# Fitting a helical minibinder to an XRE family regulator

A lone tryptophan stands near the start of the target chain, at one edge of a site rich in hydrophobic side chains. The target is a DNA-binding XRE family transcriptional regulator from Eubacteriales, and the binder is a helical miniprotein of 76 residues.

Target sequence: MNSNQWESVMSHKLKQDVSIGGNLKRLRLKAGYTQEEVAAKLQTMGLAVSREMLSQMEQGKYSIRISVLAALRTLYKTNFEDFFAGL

Starting binder: GPSAREAEEQRVLGEIFELLLRLIEKMKREGMDPETAKAKIDKIASALDRAFDSPPEERLRKLAELRAEIERALAQ

Here is the predicted structure of the unmutated complex.
């Protein structure tokens, strides 16, 4: 079990006006996952992300944590660059 | 498509996040005090926020400077 302090290092939220929500949705759909499937996979990785939270992130209504973005990069088998397309 | 500047900003942002993960792993591997590590990450995140608050013509330069800062931290 990693210490709570190292989880805090990874918990920084991206600023609200840095919107990547459309890219999150596009990359999820390209990877072939539903929101429910992604939420379940994130939870098995120890990240407390519900389907509703993911939906809000994709709509740009909820800030995404660095830890979640890193997990999504791995899950979607993509590059961080792809999350910032069209910004 | 995005302008050449916007495309380069997108690429540099991707590199910054890749470097950031490497820095976090390095700090963990070296046994850095987590509070010290958090302060370093918070400083980098704040610099990222400032780059996005900047006029578009300054953004790429600030992102490139941040990339260089993280690269220097990785080399220490």
């Amino acid at each position: 079990m990693n210490s709570n302090q190292w989880e805090s290092v990874m918990s920084h939220k991206l600023k609200q006006d840095v919107s990547i929500g459309g890219n999150l949705k596009r990359l999820r759909l390209k990877a072939g996952y539903t929101q429910e499937e992604v939420a379940a996979k994130l939870q098995t990785m120890g990240l407390a992300v519900s389907r509703e939270m993911l939906s809000q992130m994709e709509q740009g209504k909820y800030s995404i944590r660095i830890s979640v973005l890193a997990a999504l990069r791995t899950l979607y088998k993509t590059n961080f660059e792809d999350f910032f397309a069209g910004l | 498509g995005p302008s050449a500047r916007e495309a380069e900003e997108q690429r540099v942002l991707g590199e910054i996040f890749e470097l950031l993960l490497r820095l976090i792993e390095k700090m963990k591997r070296e046994g850095m005090d987590p509070e010290t590590a958090k302060a370093k990450i918070d400083k980098i995140a704040s610099a990222l926020d400032r780059a996005f608050d900047s006029p578009p013509e300054e953004r790429l330069r600030k992102l490139a400077e941040l990339r260089a800062e993280i690269e220097r931290a990785l080399a220490q």

Every structure and binding outcome here is a computed prediction, not a measurement. Each step makes one or more replacements in the current lead, the best design so far. Target residues are always marked as such, and all others belong to the binder.

## Step 1: Position 38

Once K to D at position 38 is in the sequence, predicted affinity is higher. On helix 2, K38 rests against target S8 and V9. The shorter D38 instead meets target H12 and hydrogen bonds with it, including through the backbone. A carboxylate is a good acceptor, which probably explains the gain. Nearby, I41 and D42 settle against that histidine as A45 leaves it. D38 is carried forward.

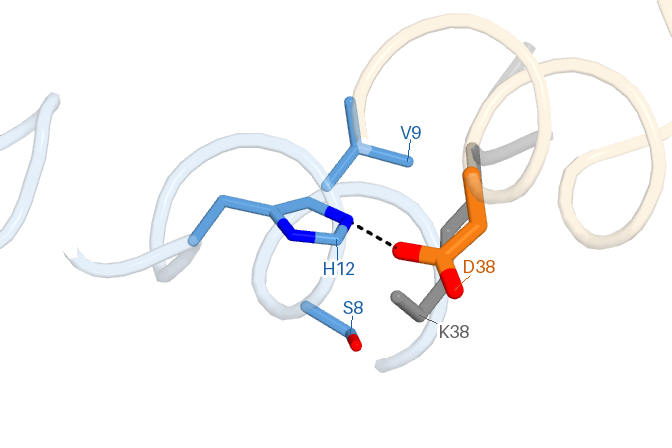
K to D at position 38, with the old side chain in gray, the new one in orange and target S8, V9 and H12 in blue. The close-ups each come from a single predicted structure, whose polar contacts are dashed; the discussion ignores those that don't recur across predictions.

## Step 2: Positions 17, 18 and 38

F to M at position 17, E to D at position 18 and D to S at position 38, set against the current lead: predicted binding strongly favors the lead. On helix 1, F17 sits among target L14, L69, F80 and F84, while E18 forms a salt bridge with target R73. Changing both along with D38 leaves no reliable bound model, and the blame cannot be divided.

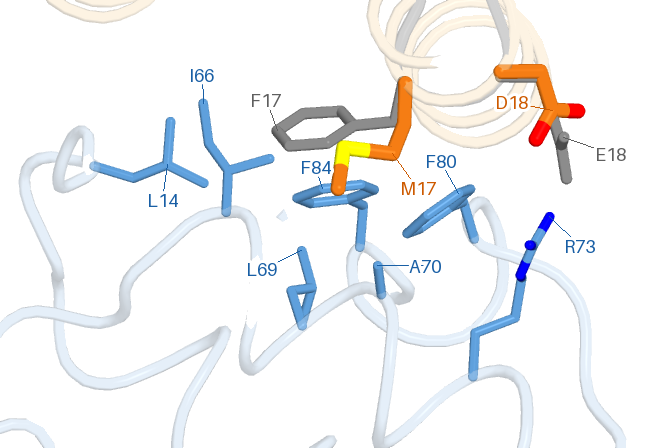
F to M at position 17 and E to D at position 18, overlaid on the earlier pose near target L69, R73, F80 and F84.

## Step 3: Position 18

With E to F at position 18, the binder is expected to bind much less tightly. E18 lies against target F80 as well as pairing with target R73. The variant's placement is uncertain, but a phenyl ring cannot form that salt bridge and may be too bulky here. E18 stays.

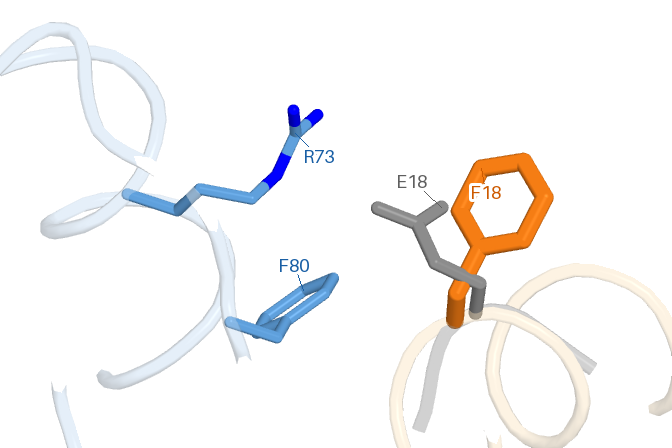
E to F at position 18, beside target R73 and F80.

## Step 4: Position 17

Once F to E at position 17 is made, computed affinity falls. No trustworthy arrangement of the complex emerges. The likely difficulty is that a charge, costly to strip of water, replaces a ring surrounded by the target's leucines and phenylalanines. The current lead keeps F17.

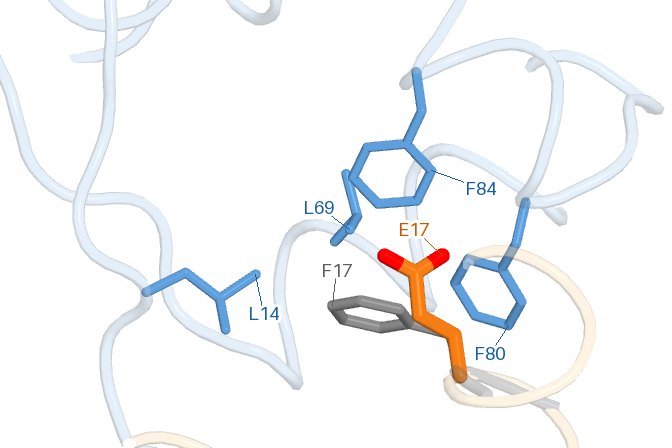
F to E at position 17, overlaid on the earlier pose among target L14, L69, F80 and F84.

## Step 5: Position 49

D to N at position 49 versus the current lead: the predicted binding advantage goes to the variant. D49, on helix 2, simply leans on target K15. N49 keeps that contact and adds hydrogen bonds to the backbone of target K13 and K15. An amide can donate as well as accept, which plausibly suits an exposed loop backbone better than a carboxylate does, even beside lysines. N49 is kept.

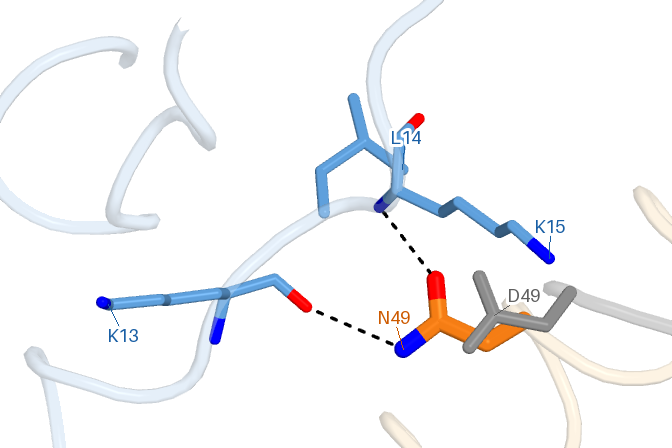
D to N at position 49, alongside target K13, L14 and K15.

## Step 6: Position 52

With F to Y at position 52, the binder is expected to bind less tightly. F52, on helix 2, only grazes target L14, whereas Y52 rests against target L87. These contacts do not explain the loss, and F52 remains.

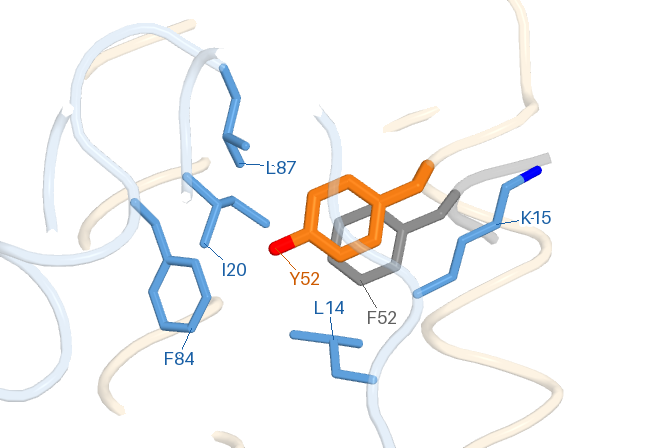
F to Y at position 52, near target L14, F84 and L87.

## Step 7: Position 9

Once E to T at position 9 is in place, predicted affinity is much higher. E9, on helix 1, has no lasting target contact, but T9 meets target L87, the chain's last residue. E6 also reaches that leucine, and R59 on helix 3 hydrogen bonds to its backbone. A smaller, uncharged side chain with a methyl group may let the target's tail settle here. T9 joins the current lead.

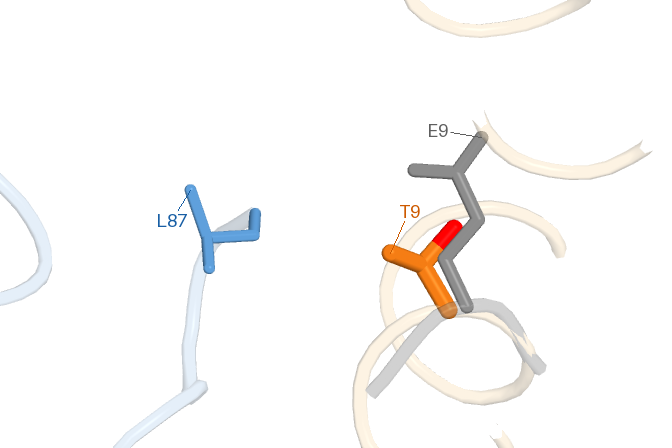
E to T at position 9, next to target L87.

## Step 8: Position 10

Q to R at position 10 versus the current lead: the lead has the advantage in predicted binding. Q10, on helix 1, lies against target E81, F84 and A85 and hydrogen bonds to the backbone of target E81. R10 keeps the packing but trades that bond for a salt bridge to the same glutamate. E6 and T9 lose target L87, although F52 gains it. The new charge pair apparently does not repay these losses, so Q10 stays.

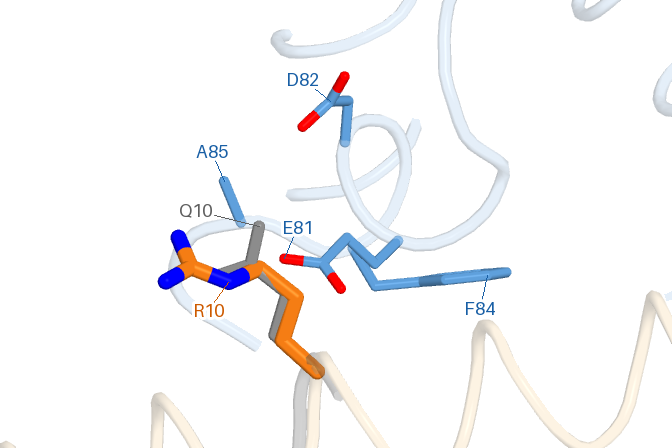
Q to R at position 10, with target E81, F84 and A85.

## Step 9: Positions 17, 18 and 38

With F to N at position 17, E to R at position 18 and D to N at position 38, binding is expected to be far weaker. The variant cannot be placed with confidence. N17 would bring a polar group into a hydrophobic patch, R18 would face the like charge of target R73, and N38 might alter the bonds to target H12. Any of these could contribute, and none is kept.

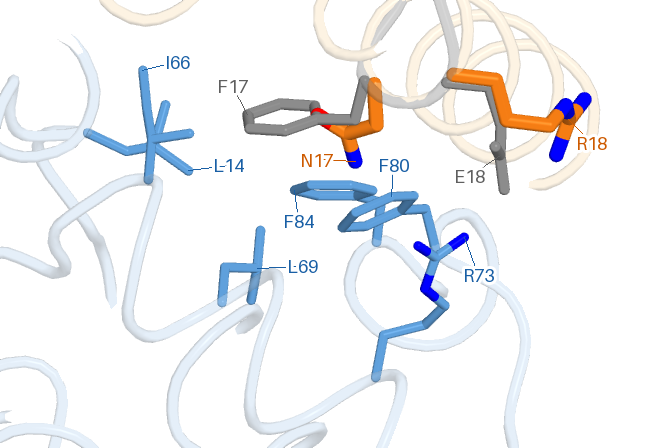
F to N at position 17 and E to R at position 18, overlaid on the earlier pose near target L69, R73, F80 and F84.

## Step 10: Positions 10, 24 and 59

Once Q to G at position 10, I to D at position 24 and R to M at position 59 are made, predicted affinity drops sharply. G10 and M59 lose the hydrogen bonds to the backbone of target E81 and L87, respectively. I24, on helix 1, nestles among target W6, V9 and M10, while D24 merely brushes the methionine. M27, P34 and A37 also lose target W6. The damage probably has several sources, and the current lead stands.

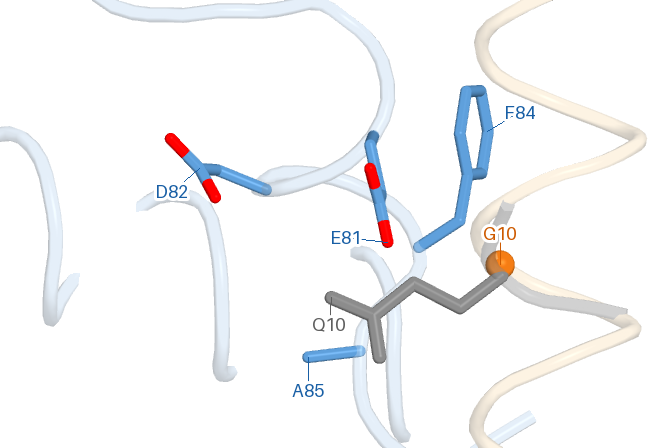
Q to G at position 10, near target E81, F84 and A85.

## Step 11: Position 49

N to D at position 49 versus the current lead: predicted binding favors the lead by a wide margin. This reversal of step 5 removes the hydrogen bonds to target K13 and K15. D38 also loses its backbone bond with target H12, F52 leaves target L14, and T9 leaves target L87. The amide thus seems to help seat the wider interface, and it is retained.

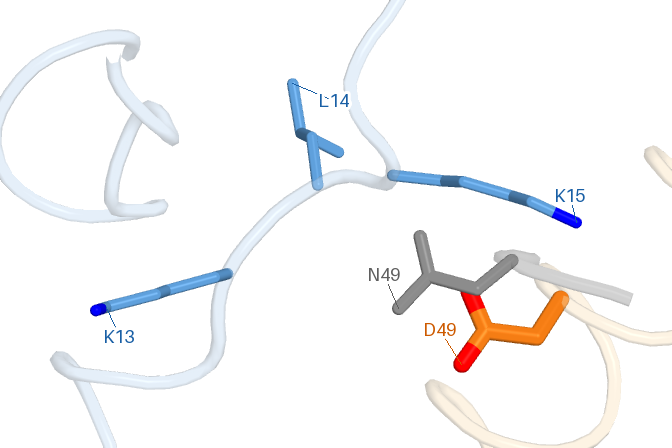
N to D at position 49, beside target K13, L14 and K15.

## Step 12: Position 10

With Q to N at position 10, the binder is expected to bind far less tightly. One methylene shorter, N10 bonds to the backbone of target F84 instead of target E81, and no longer lies against target E81 or A85. T9 and R59 both let go of target L87. Reach appears to matter as well as the amide itself, and Q10 remains.

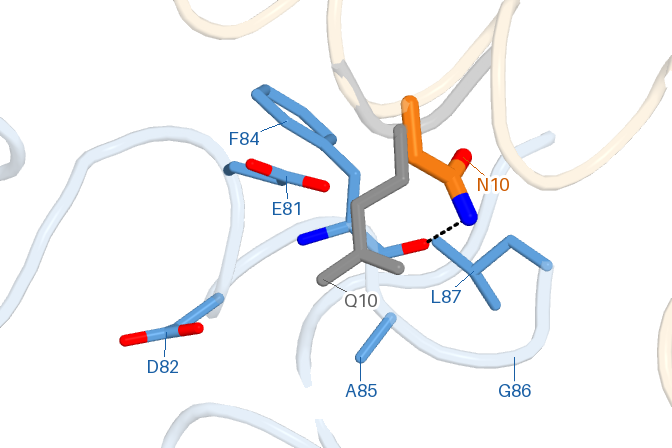
Q to N at position 10, with target E81, F84, A85 and L87.

## Step 13: Positions 21 and 45

Once L to F at position 21 and A to I at position 45 are in the sequence, modelled affinity rises. L21, on helix 1, touches target A70 and F80, and F21 extends to target M10 and I66 as well. On helix 2, I45 contacts target H12, as A45 does in the current lead. Fuller hydrophobic packing is a plausible cause, though this step cannot separate the replacements. Both are carried forward.

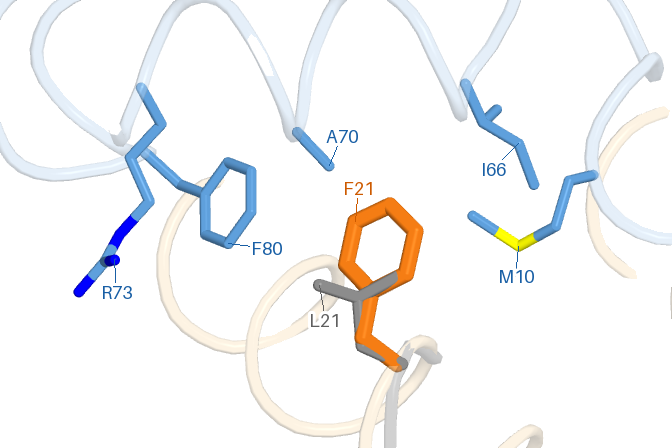
L to F at position 21, among target M10, I66, A70 and F80.

## Step 14: Positions 7, 13 and 45

A to R at position 7, L to A at position 13 and I to M at position 45, against the current lead: the variant has the predicted binding advantage. Position 7 makes no stable target contact either way, and A13 retains the contact of L13 with target F84. The long, flexible M45 reaches beyond target H12 to target L14 and I66. F52 gains target L14, F84 and L87, while F17 gives up target L14. This repacking may underlie the gain, but no single replacement can claim it. All are kept.

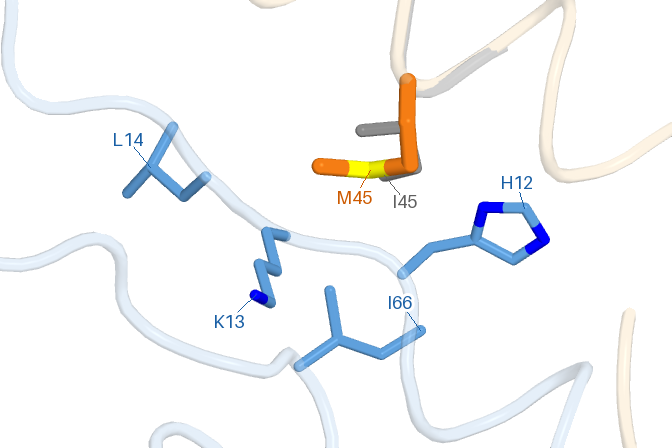
I to M at position 45, near target H12, L14 and I66.

## Step 15: Positions 21, 24 and 28

With F to L at position 21, I to L at position 24 and K to F at position 28, much weaker binding is expected. The binder shifts on the target. L21 retains only target F80, and L24 moves there too, away from target W6, V9 and M10. K28 lies against target W6, whereas F28 just skims target A70 and F80. Hydrophobic character alone seems insufficient without a matching shape, and the variant is dropped.

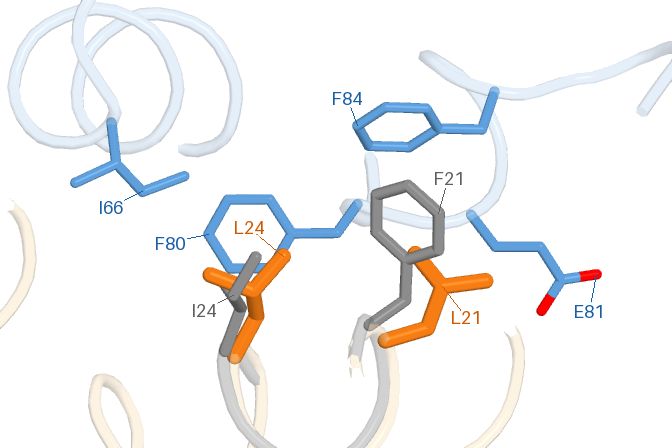
F to L at position 21 and I to L at position 24, with the old binder overlaid on the new pose near target I66, F80 and F84.

## Step 16: Position 21

Once F to V at position 21 is made, predicted affinity is lower. V21 keeps target F80 but loses target M10, I66 and A70. F17 picks up target L14 and I66, and M27 gains target W6, apparently without making up for the missing ring. F21 stays.

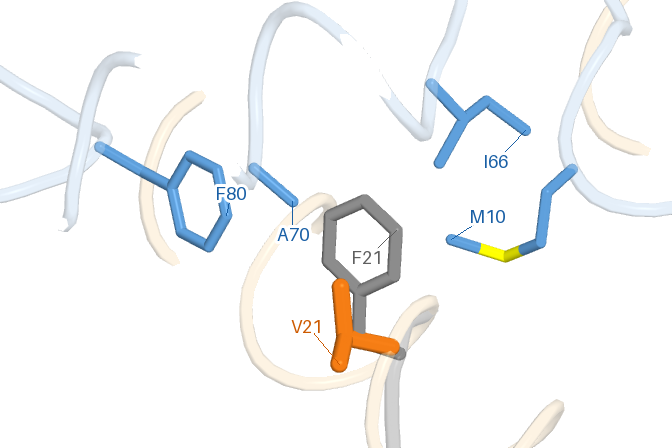
F to V at position 21, with target M10, I66, A70 and F80.

## What this target wants

The best design comes from step 14 and is predicted, with a confidently modelled interface, to bind far better than the start. Its new residues are R7, T9, A13, F21, D38, M45 and N49.

Final binder: GPSARERETQRVAGEIFELLFRLIEKMKREGMDPETADAKIDKIMSALNRAFDSPPEERLRKLAELRAEIERALAQ

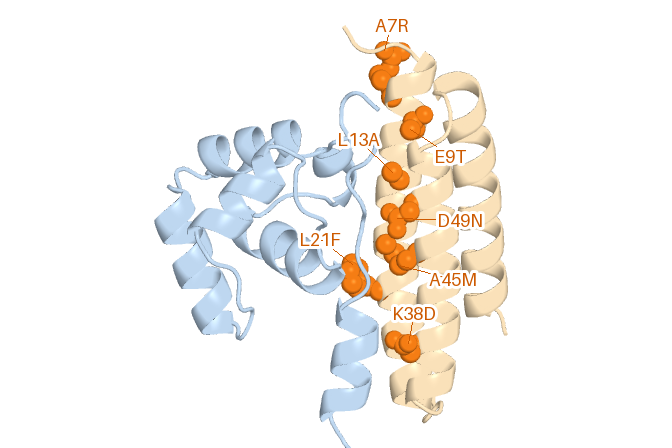
The final complex, with the target in pale blue, the binder in pale orange and side chains that differ from the start as orange spheres.

The predictions favor a hydrophobic face on helix 1: F17 against target L69, F80 and F84, a large ring at position 21 reaching target M10 and I66, and I24 beside target W6 and V9. M45 and F52 extend this surface from helix 2, although positions 24 and 45 are tested only in combinations.

Around that core, they favor well-placed hydrogen bonds: D38 to target H12, N49 to the backbone of target K13 and K15, and Q10 to the backbone of target E81. Small, neutral T9 suits target L87. Glutamate is preferred to phenylalanine at position 18, though the final model shows only its contact with target F80, without the salt bridge.

The predictions disfavor a negative charge at position 17 or 49, a small side chain at 21, tyrosine at 52, and either asparagine or arginine in place of Q10.